# Learning a Binding Site One Substitution at a Time: A Nanobody on Ribonuclease H

The target is ribonuclease H from an unclassified member of the Caudoviricetes, the tailed phages. Enzymes of this family cut the RNA strand of RNA–DNA hybrids. The chain shown may be one domain of the protein.

Target sequence: MRLIDFKKMLKENTRNIEIYCDGAIKGVRSKGTKYGGIGIIPVQEDLFDYISIPYIGKDLTNNKLEMLAVLFTILFSLEVSQEYKGKTNINIKSDSEYTVNGYNKNLDKWINQGWKNYSGADVKNKELWQLIERVKYYLNRNRNKYYVNLQWTKGHDNEKYNELADEYAVKAKMEAYEDNDSAFSIEYAIDKANKFITKLEKKEVL

The site combines a loop (Glu45 to Tyr50), a strand (Ile51 to Pro54), a helix stretch from Phe72 to Gln82, and later helical residues including Glu175, Tyr188, Lys192 and Phe196. Greasy and aromatic side chains lie among charged ones.

The binder is a nanobody, a single antibody domain that reaches its target mainly through three loops, CDR1 to CDR3. Residues are numbered sequentially along each chain.

Starting binder sequence: QVQLVESGGGLVQAGGSLRLSCAASGSFVEYSPMGWYRQAPGKQRELVAAISAPNNTKYADSVKGRFTLSRDNAKNTVYLQMNSLKPEDTAVYYCNVKRGRDYWGQGTQVTVSS

Nobody has measured binding here: the structures and the effects described are both computed by a structure prediction model. Each step tests a change on the incumbent, the best design so far. The first incumbent is the starting design.

## 1. Phe28→Ser

What happens when the aromatic ring at position 28, in CDR1, gives way to a small polar side chain? The substitution is expected to reduce affinity, so the incumbent stays. Phe28 packs against the target's Phe72, Leu75, Phe76, Lys192 and Phe196. With Ser28 the model settles on no reliable placement, so there are no new contacts to read. A likely reason is that serine is too small and polar to replace the ring among these greasy neighbors.

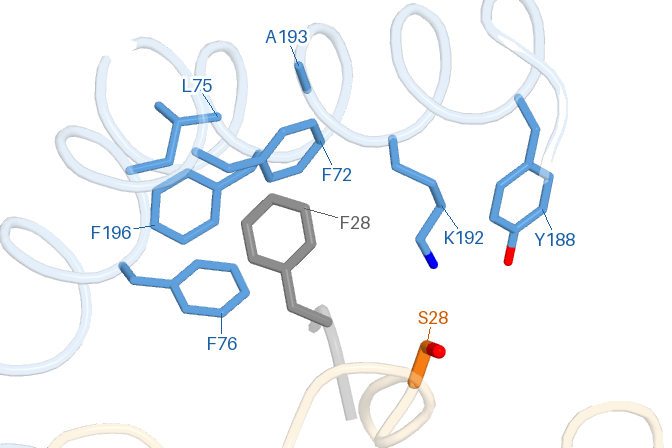
Phe28→Ser (old side chain gray, new one orange, target residues blue), laid onto the earlier design's pose near target Phe72, Leu75, Phe76, Tyr188, Lys192, Ala193 and Phe196. In every panel, a dashed line is a polar contact in that particular model; the discussion ignores those that don't recur across predictions.

## 2. Phe28→Ile

Would a side chain that is greasy but not aromatic serve at the same position? Phe28→Ile is also expected to reduce affinity, and the incumbent is unchanged. The ring's contacts are the ones just described, and again the model gives no dependable pose for the variant. Isoleucine keeps the hydrophobic character but lacks the flat ring, which suggests that greasiness alone is not enough here.

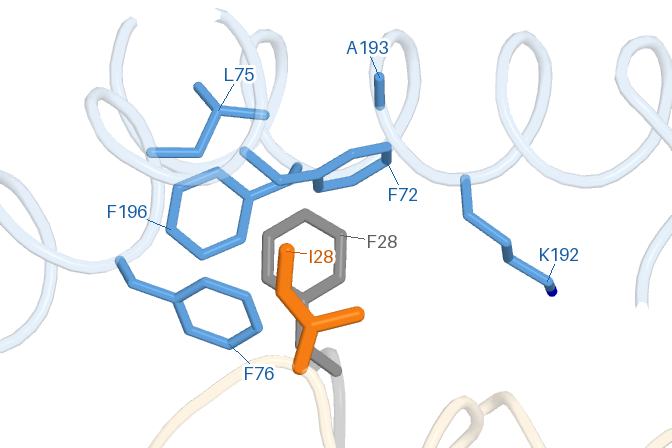
Phe28→Ile, with target Phe72, Leu75, Phe76, Lys192, Ala193 and Phe196.

## 3. Tyr31→Phe + Pro54→Val + Arg99→Met

What if one residue in each CDR becomes more hydrophobic or trades one greasy shape for another? Together, these substitutions are expected to enhance affinity greatly, and the triple variant becomes the incumbent. Phe31 keeps Tyr31's contacts with the target's Ile53, Phe72, Phe76 and Phe184 and adds Tyr188. Binder Val54 still touches the target's Ser52 and Glu175, and now also its Pro54 and Ala172. Met99 gives up Arg99's salt bridge with Glu79 but reaches Phe76 and Val80. Added hydrophobic contact may outweigh the lost salt bridge, though the step cannot say which substitution matters most.

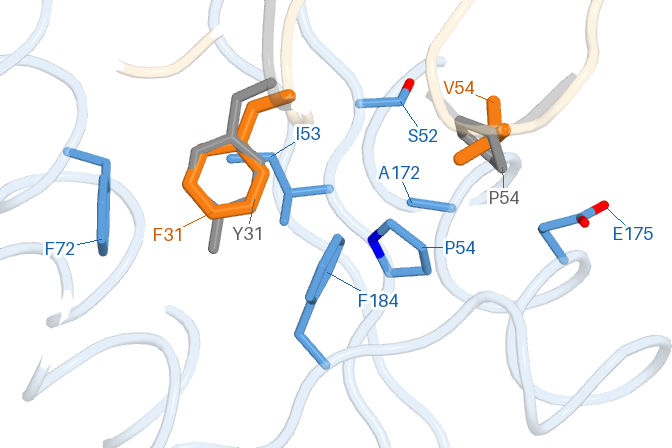
Tyr31→Phe and Pro54→Val, with target Ser52, Ile53, Pro54, Phe72, Ala172, Glu175 and Phe184.

## 4. Glu30→Asp + Pro33→Arg + Val54→Lys

Can a shorter acid at 30 be combined with new positive charges at 33 and 54? The combination is expected to reduce affinity sharply, so the incumbent remains. Asp30 retains both the hydrogen bond to Tyr188 and the salt bridge with Lys192, but no longer packs on Phe184. Arg33 finds no lasting partner, whereas Pro33 had rested on Asp49. Lys54 exchanges Val54's packing for a hydrogen bond to the backbone of Ala183. The whole binder also shifts, and Gly100 loses its backbone hydrogen bond with Leu47. Three changes at once leave the blame unassigned.

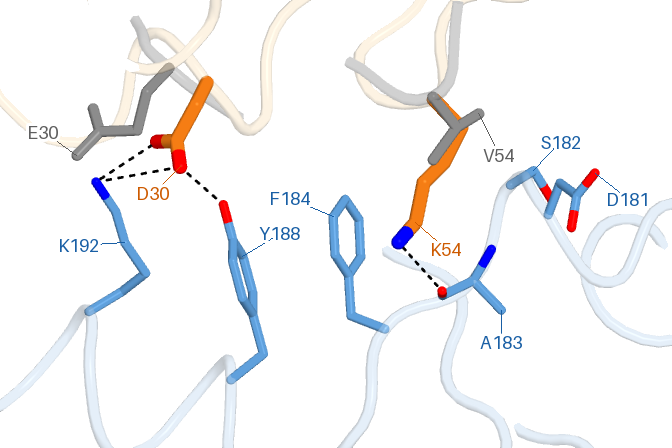
Val54→Lys and Glu30→Asp, the old binder laid onto the new pose, with target Asp181, Ser182, Ala183, Phe184, Tyr188 and Lys192.

## 5. Pro33→Arg

What does the arginine at position 33 do by itself? Alone, Pro33→Arg is expected to reduce affinity by a large margin, and it is not carried forward. This single substitution could therefore account for much of the previous step's fall. Pro33's contact with Asp49 disappears, and Arg33 only grazes Glu175. Phe31 also loses Tyr188, and Lys98 loses Phe48. Despite acidic residues nearby, the long charged side chain appears to gain no firm partner to repay what is lost.

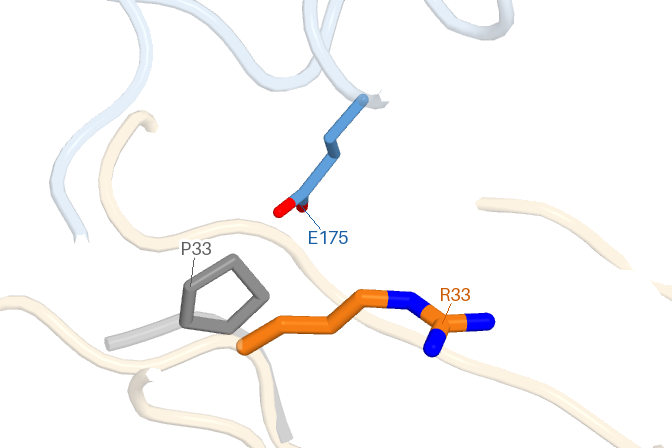
Pro33→Arg, the old binder laid onto the new pose, with target Glu175.

## 6. Ala53→Ser + Val54→His + Gly100→Tyr

How does the site respond to two more polar residues in CDR2 and a bulky aromatic in CDR3? A large reduction in affinity is expected, leaving the incumbent in place. Before the change, Ala53 makes only slight contact with Ser52, Val54 packs on Ser52, Pro54, Ala172 and Glu175 of the target, and Gly100 shares a backbone hydrogen bond with Leu47. Afterward the model offers no trustworthy pose. Tyrosine's bulk may disturb the close approach at Gly100, but the three effects cannot be separated.

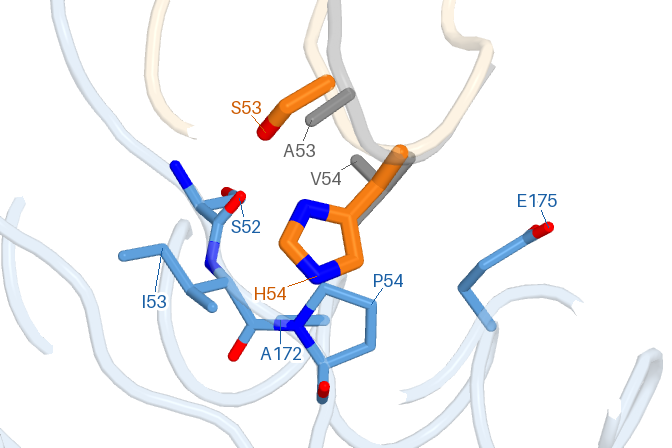
Val54→His and Ala53→Ser, laid onto the earlier design's pose, with target Ser52, Ile53, Pro54, Ala172 and Glu175.

## 7. Ser27→Ile + Phe31→Leu + Asn55→Gly

Could a greasier residue 27, a non-aromatic residue 31 and a bare glycine at 55 work together? They are expected to reduce affinity strongly, so the incumbent holds. Ile27 still packs on Phe196, as Ser27 did. Leu31 keeps Phe184 and picks up Lys192, but loses Ile53, Phe72, Phe76 and Tyr188. Gly55, having no side chain to offer, drops Asn55's hydrogen bond to Glu175. Both losses may contribute, in proportions this step leaves open.

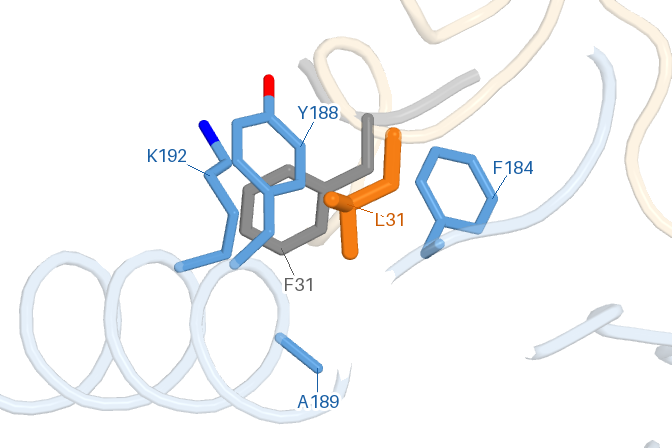
Phe31→Leu, the old binder laid onto the new pose, with target Phe184, Tyr188, Ala189 and Lys192.

## 8. Ser32→Phe

What if a large aromatic replaces the small polar residue at position 32, in CDR1? Ser32→Phe is expected to enhance affinity, and it joins the incumbent. Ser32 hardly meets Ile51, while Phe32 packs on Phe48, Ile51 and Phe76. Elsewhere, Ser27 gains a hydrogen bond to Lys199, though Phe31 loses Phe72 and Met99 loses Val80. The probable benefit is a broad hydrophobic surface set against greasy target residues.

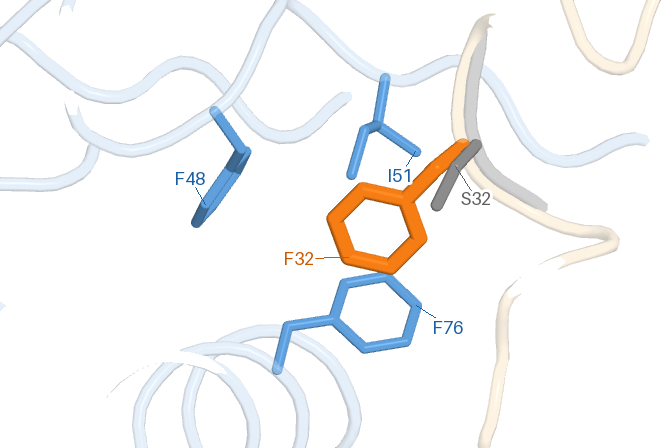
Ser32→Phe, with target Phe48, Ile51 and Phe76.

## 9. Phe31→Tyr + Phe32→Gly + Gly100→Asp

What follows from restoring Tyr31, stripping residue 32 to glycine and placing an acid at 100? The trio is expected to reduce affinity severely, and the incumbent stands. Phe31 had packed on Ile53, Phe76, Phe184 and Tyr188, Phe32 on Phe48, Ile51 and Phe76, and Gly100 had paired with Leu47 through the backbone. None of this can be traced in the variant, whose pose is unreliable. Glycine certainly removes the ring at 32, but the fall belongs to the group.

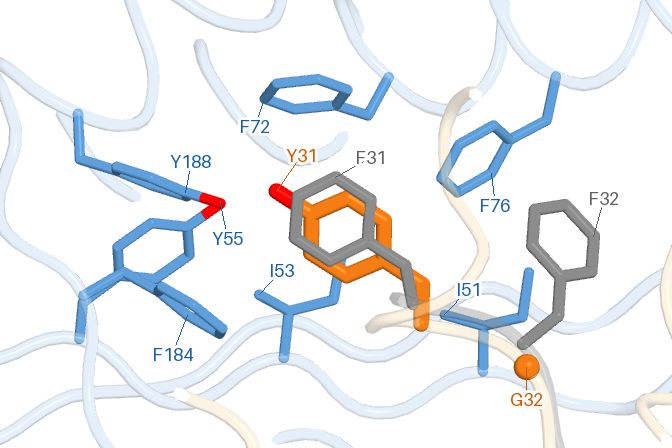
Phe31→Tyr and Phe32→Gly, with target Ile51, Ile53, Tyr55, Phe72, Phe76, Phe184 and Tyr188.

## 10. Phe31→Thr

Does position 31 tolerate a small, polar side chain? Phe31→Thr is expected to reduce affinity markedly, so it is dropped. Thr31 still touches Ile53 and Phe76 but no longer reaches Phe184 or Tyr188. Nearby, Glu30 loses its packing on Phe184 and its hydrogen bond to Tyr188. Threonine is probably too small to fill the space of the ring.

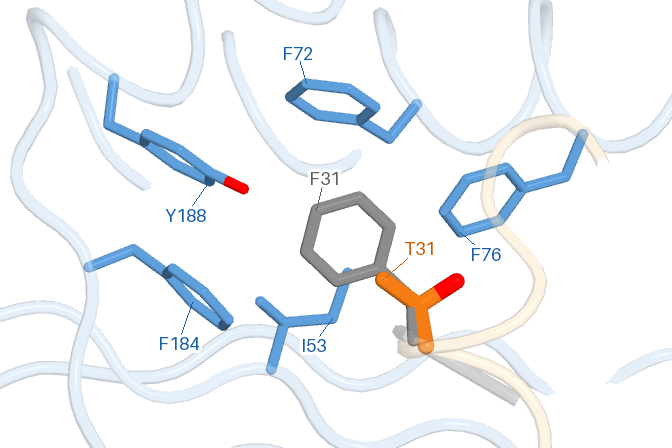
Phe31→Thr, with target Ile53, Phe72, Phe76, Phe184 and Tyr188.

## 11. Phe28→Asp

What does a negative charge do at position 28? Phe28→Asp is expected to reduce affinity heavily, and the incumbent is kept. Phe28 now packs on Glu79 as well as Phe72, Leu75, Phe76, Lys192 and Phe196. For Asp28 the model finds no convincing pose. A small charged group is a poor substitute for an aromatic ring in a largely greasy pocket, which probably outweighs any attraction to Lys192.

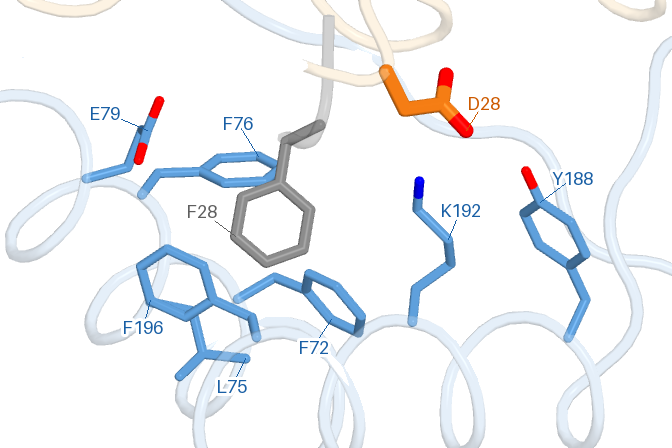
Phe28→Asp, laid onto the earlier design's pose, with target Phe72, Leu75, Phe76, Glu79, Tyr188, Lys192 and Phe196.

## 12. Val29→Ile

Can a slightly larger greasy residue matter at position 29, in CDR1? Val29→Ile is expected to enhance affinity, and it enters the incumbent. Yet neither Val29 nor Ile29 holds a steady contact with the target, and the one recorded difference is a loss, Phe28's packing on Glu79. The contacts do not explain this result.

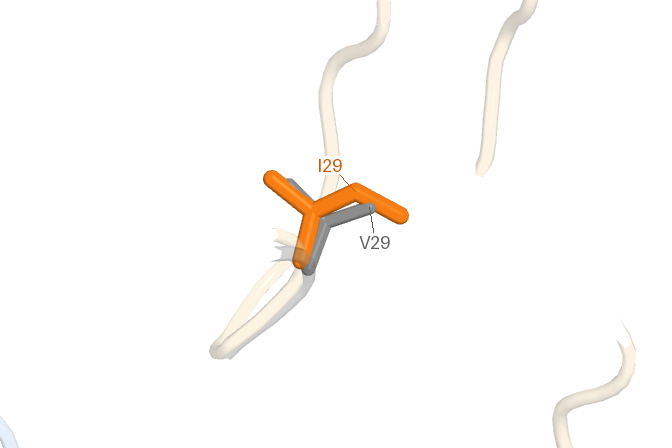
Val29→Ile, with no target residue close enough to be drawn.

## 13. Met99→Trp

Would a much larger aromatic suit position 99, in CDR3? Met99→Trp is expected to reduce affinity substantially, so Met99 stays. Trp99 swaps Met99's contact with Glu79 for packing on Phe48 and Phe76. However, the binder shifts, and Ser27's hydrogen bond to Lys199, Phe28's packing on Lys192 and Glu30's packing on Phe184 all go. Tryptophan's bulk may force that movement, costing more than its own new contacts return.

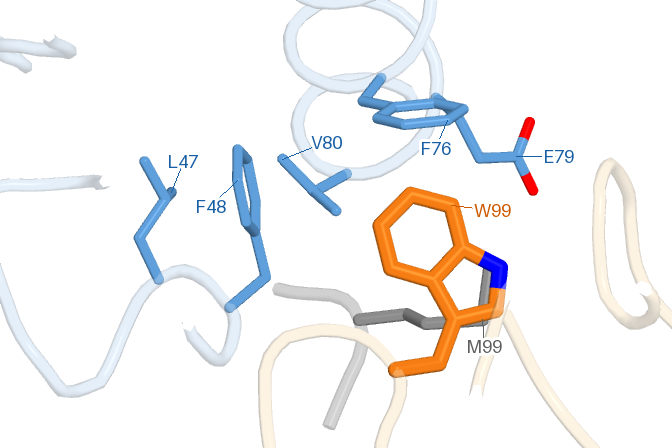
Met99→Trp, with target Leu47, Phe48, Phe76, Glu79 and Val80.

## 14. Phe31→Tyr

How much does a hydroxyl group on the ring at position 31 matter? Phe31→Tyr is expected to leave affinity about the same, and the incumbent keeps Phe31. Tyr31 packs on Ile53, Phe76 and Phe184 as before, exchanging Tyr188 for Phe72. The shared aromatic ring seems to matter more than the hydroxyl. This also hints that the gain in step 3 owed more to the changes at 54 and 99, although the surrounding design has since changed.

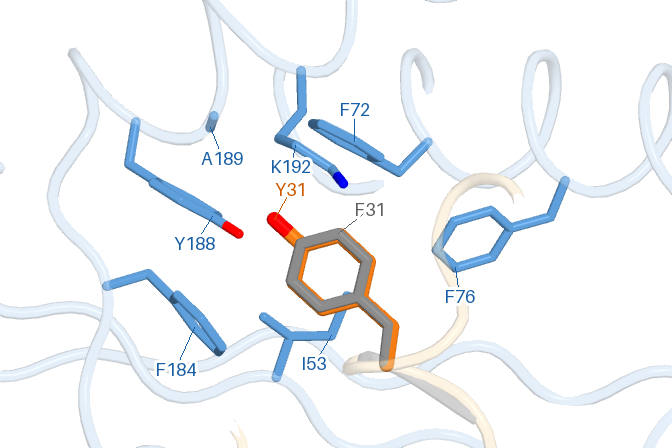
Phe31→Tyr, with target Ile53, Phe72, Phe76, Phe184, Tyr188, Ala189 and Lys192.

## 15. Glu30→Val + Val54→Thr + Gly100→Pro

What if residue 30 loses its charge while 54 becomes polar and 100 becomes a proline? Affinity is expected to be greatly reduced, and the incumbent is retained. Val30 still packs on Lys192 but cannot keep Glu30's salt bridge with it, or the hydrogen bond to Tyr188. Thr54 leaves Val54's four target neighbors for Phe184, and Pro100 loses the backbone link to Leu47. The pose shifts too. Losing the charge at 30 plausibly hurts, but its share is unknown.

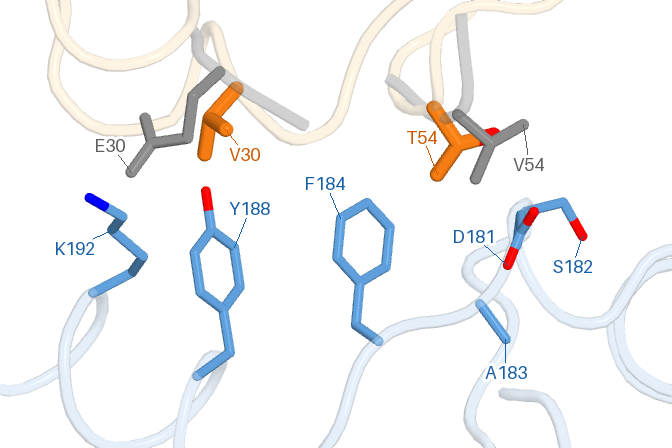
Val54→Thr and Glu30→Val, the old binder laid onto the new pose, with target Asp181, Ser182, Ala183, Phe184, Tyr188 and Lys192.

## The final design

The best design is the incumbent from step 12, carrying Val29→Ile, Tyr31→Phe, Ser32→Phe, Pro54→Val and Arg99→Met. Relative to the start, it is expected to enhance affinity greatly.

Final binder sequence: QVQLVESGGGLVQAGGSLRLSCAASGSFIEFFPMGWYRQAPGKQRELVAAISAVNNTKYADSVKGRFTLSRDNAKNTVYLQMNSLKPEDTAVYYCNVKMGRDYWGQGTQVTVSS

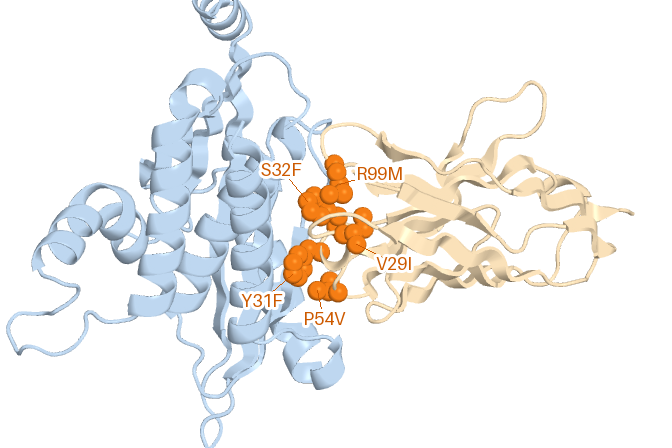
The whole final complex, target pale blue and binder pale orange, with the side chains that differ from the start as orange spheres.

## What this target wants from a binder

The predictions favor an aromatic cluster in CDR1. Position 28 calls for phenylalanine: serine, isoleucine and aspartate all do worse. Position 31 wants an aromatic ring, with Phe and Tyr nearly equal. Threonine fails there alone, and leucine was seen only in company. At 32, phenylalanine improves on serine by covering Phe48, Ile51 and Phe76.

Around this cluster, restraint is favored. Keep proline at 33, where arginine alone is costly. Methionine is preferred to tryptophan at 99, while its advantage over arginine was seen only in a combined step. The same caution applies to valine at 54, since every alternative arrived with other changes. Isoleucine at 29 helps for reasons the contacts do not show.

Polar contacts frame the greasy center. Glu30 pairs with Lys192 and Tyr188, Lys98 with Asp49, and Arg101 with Glu83. Keeping these charges is sensible, but Lys98 and Arg101 were never varied, and Glu30 never alone. Gly100 meets Leu47 through the backbone. Tyrosine, aspartate and proline there all appeared in weakened combinations, so glycine is the cautious choice.

Above all, avoid small or charged replacements for the CDR1 rings, and do not assume that a bulkier side chain or an added charge will find a partner.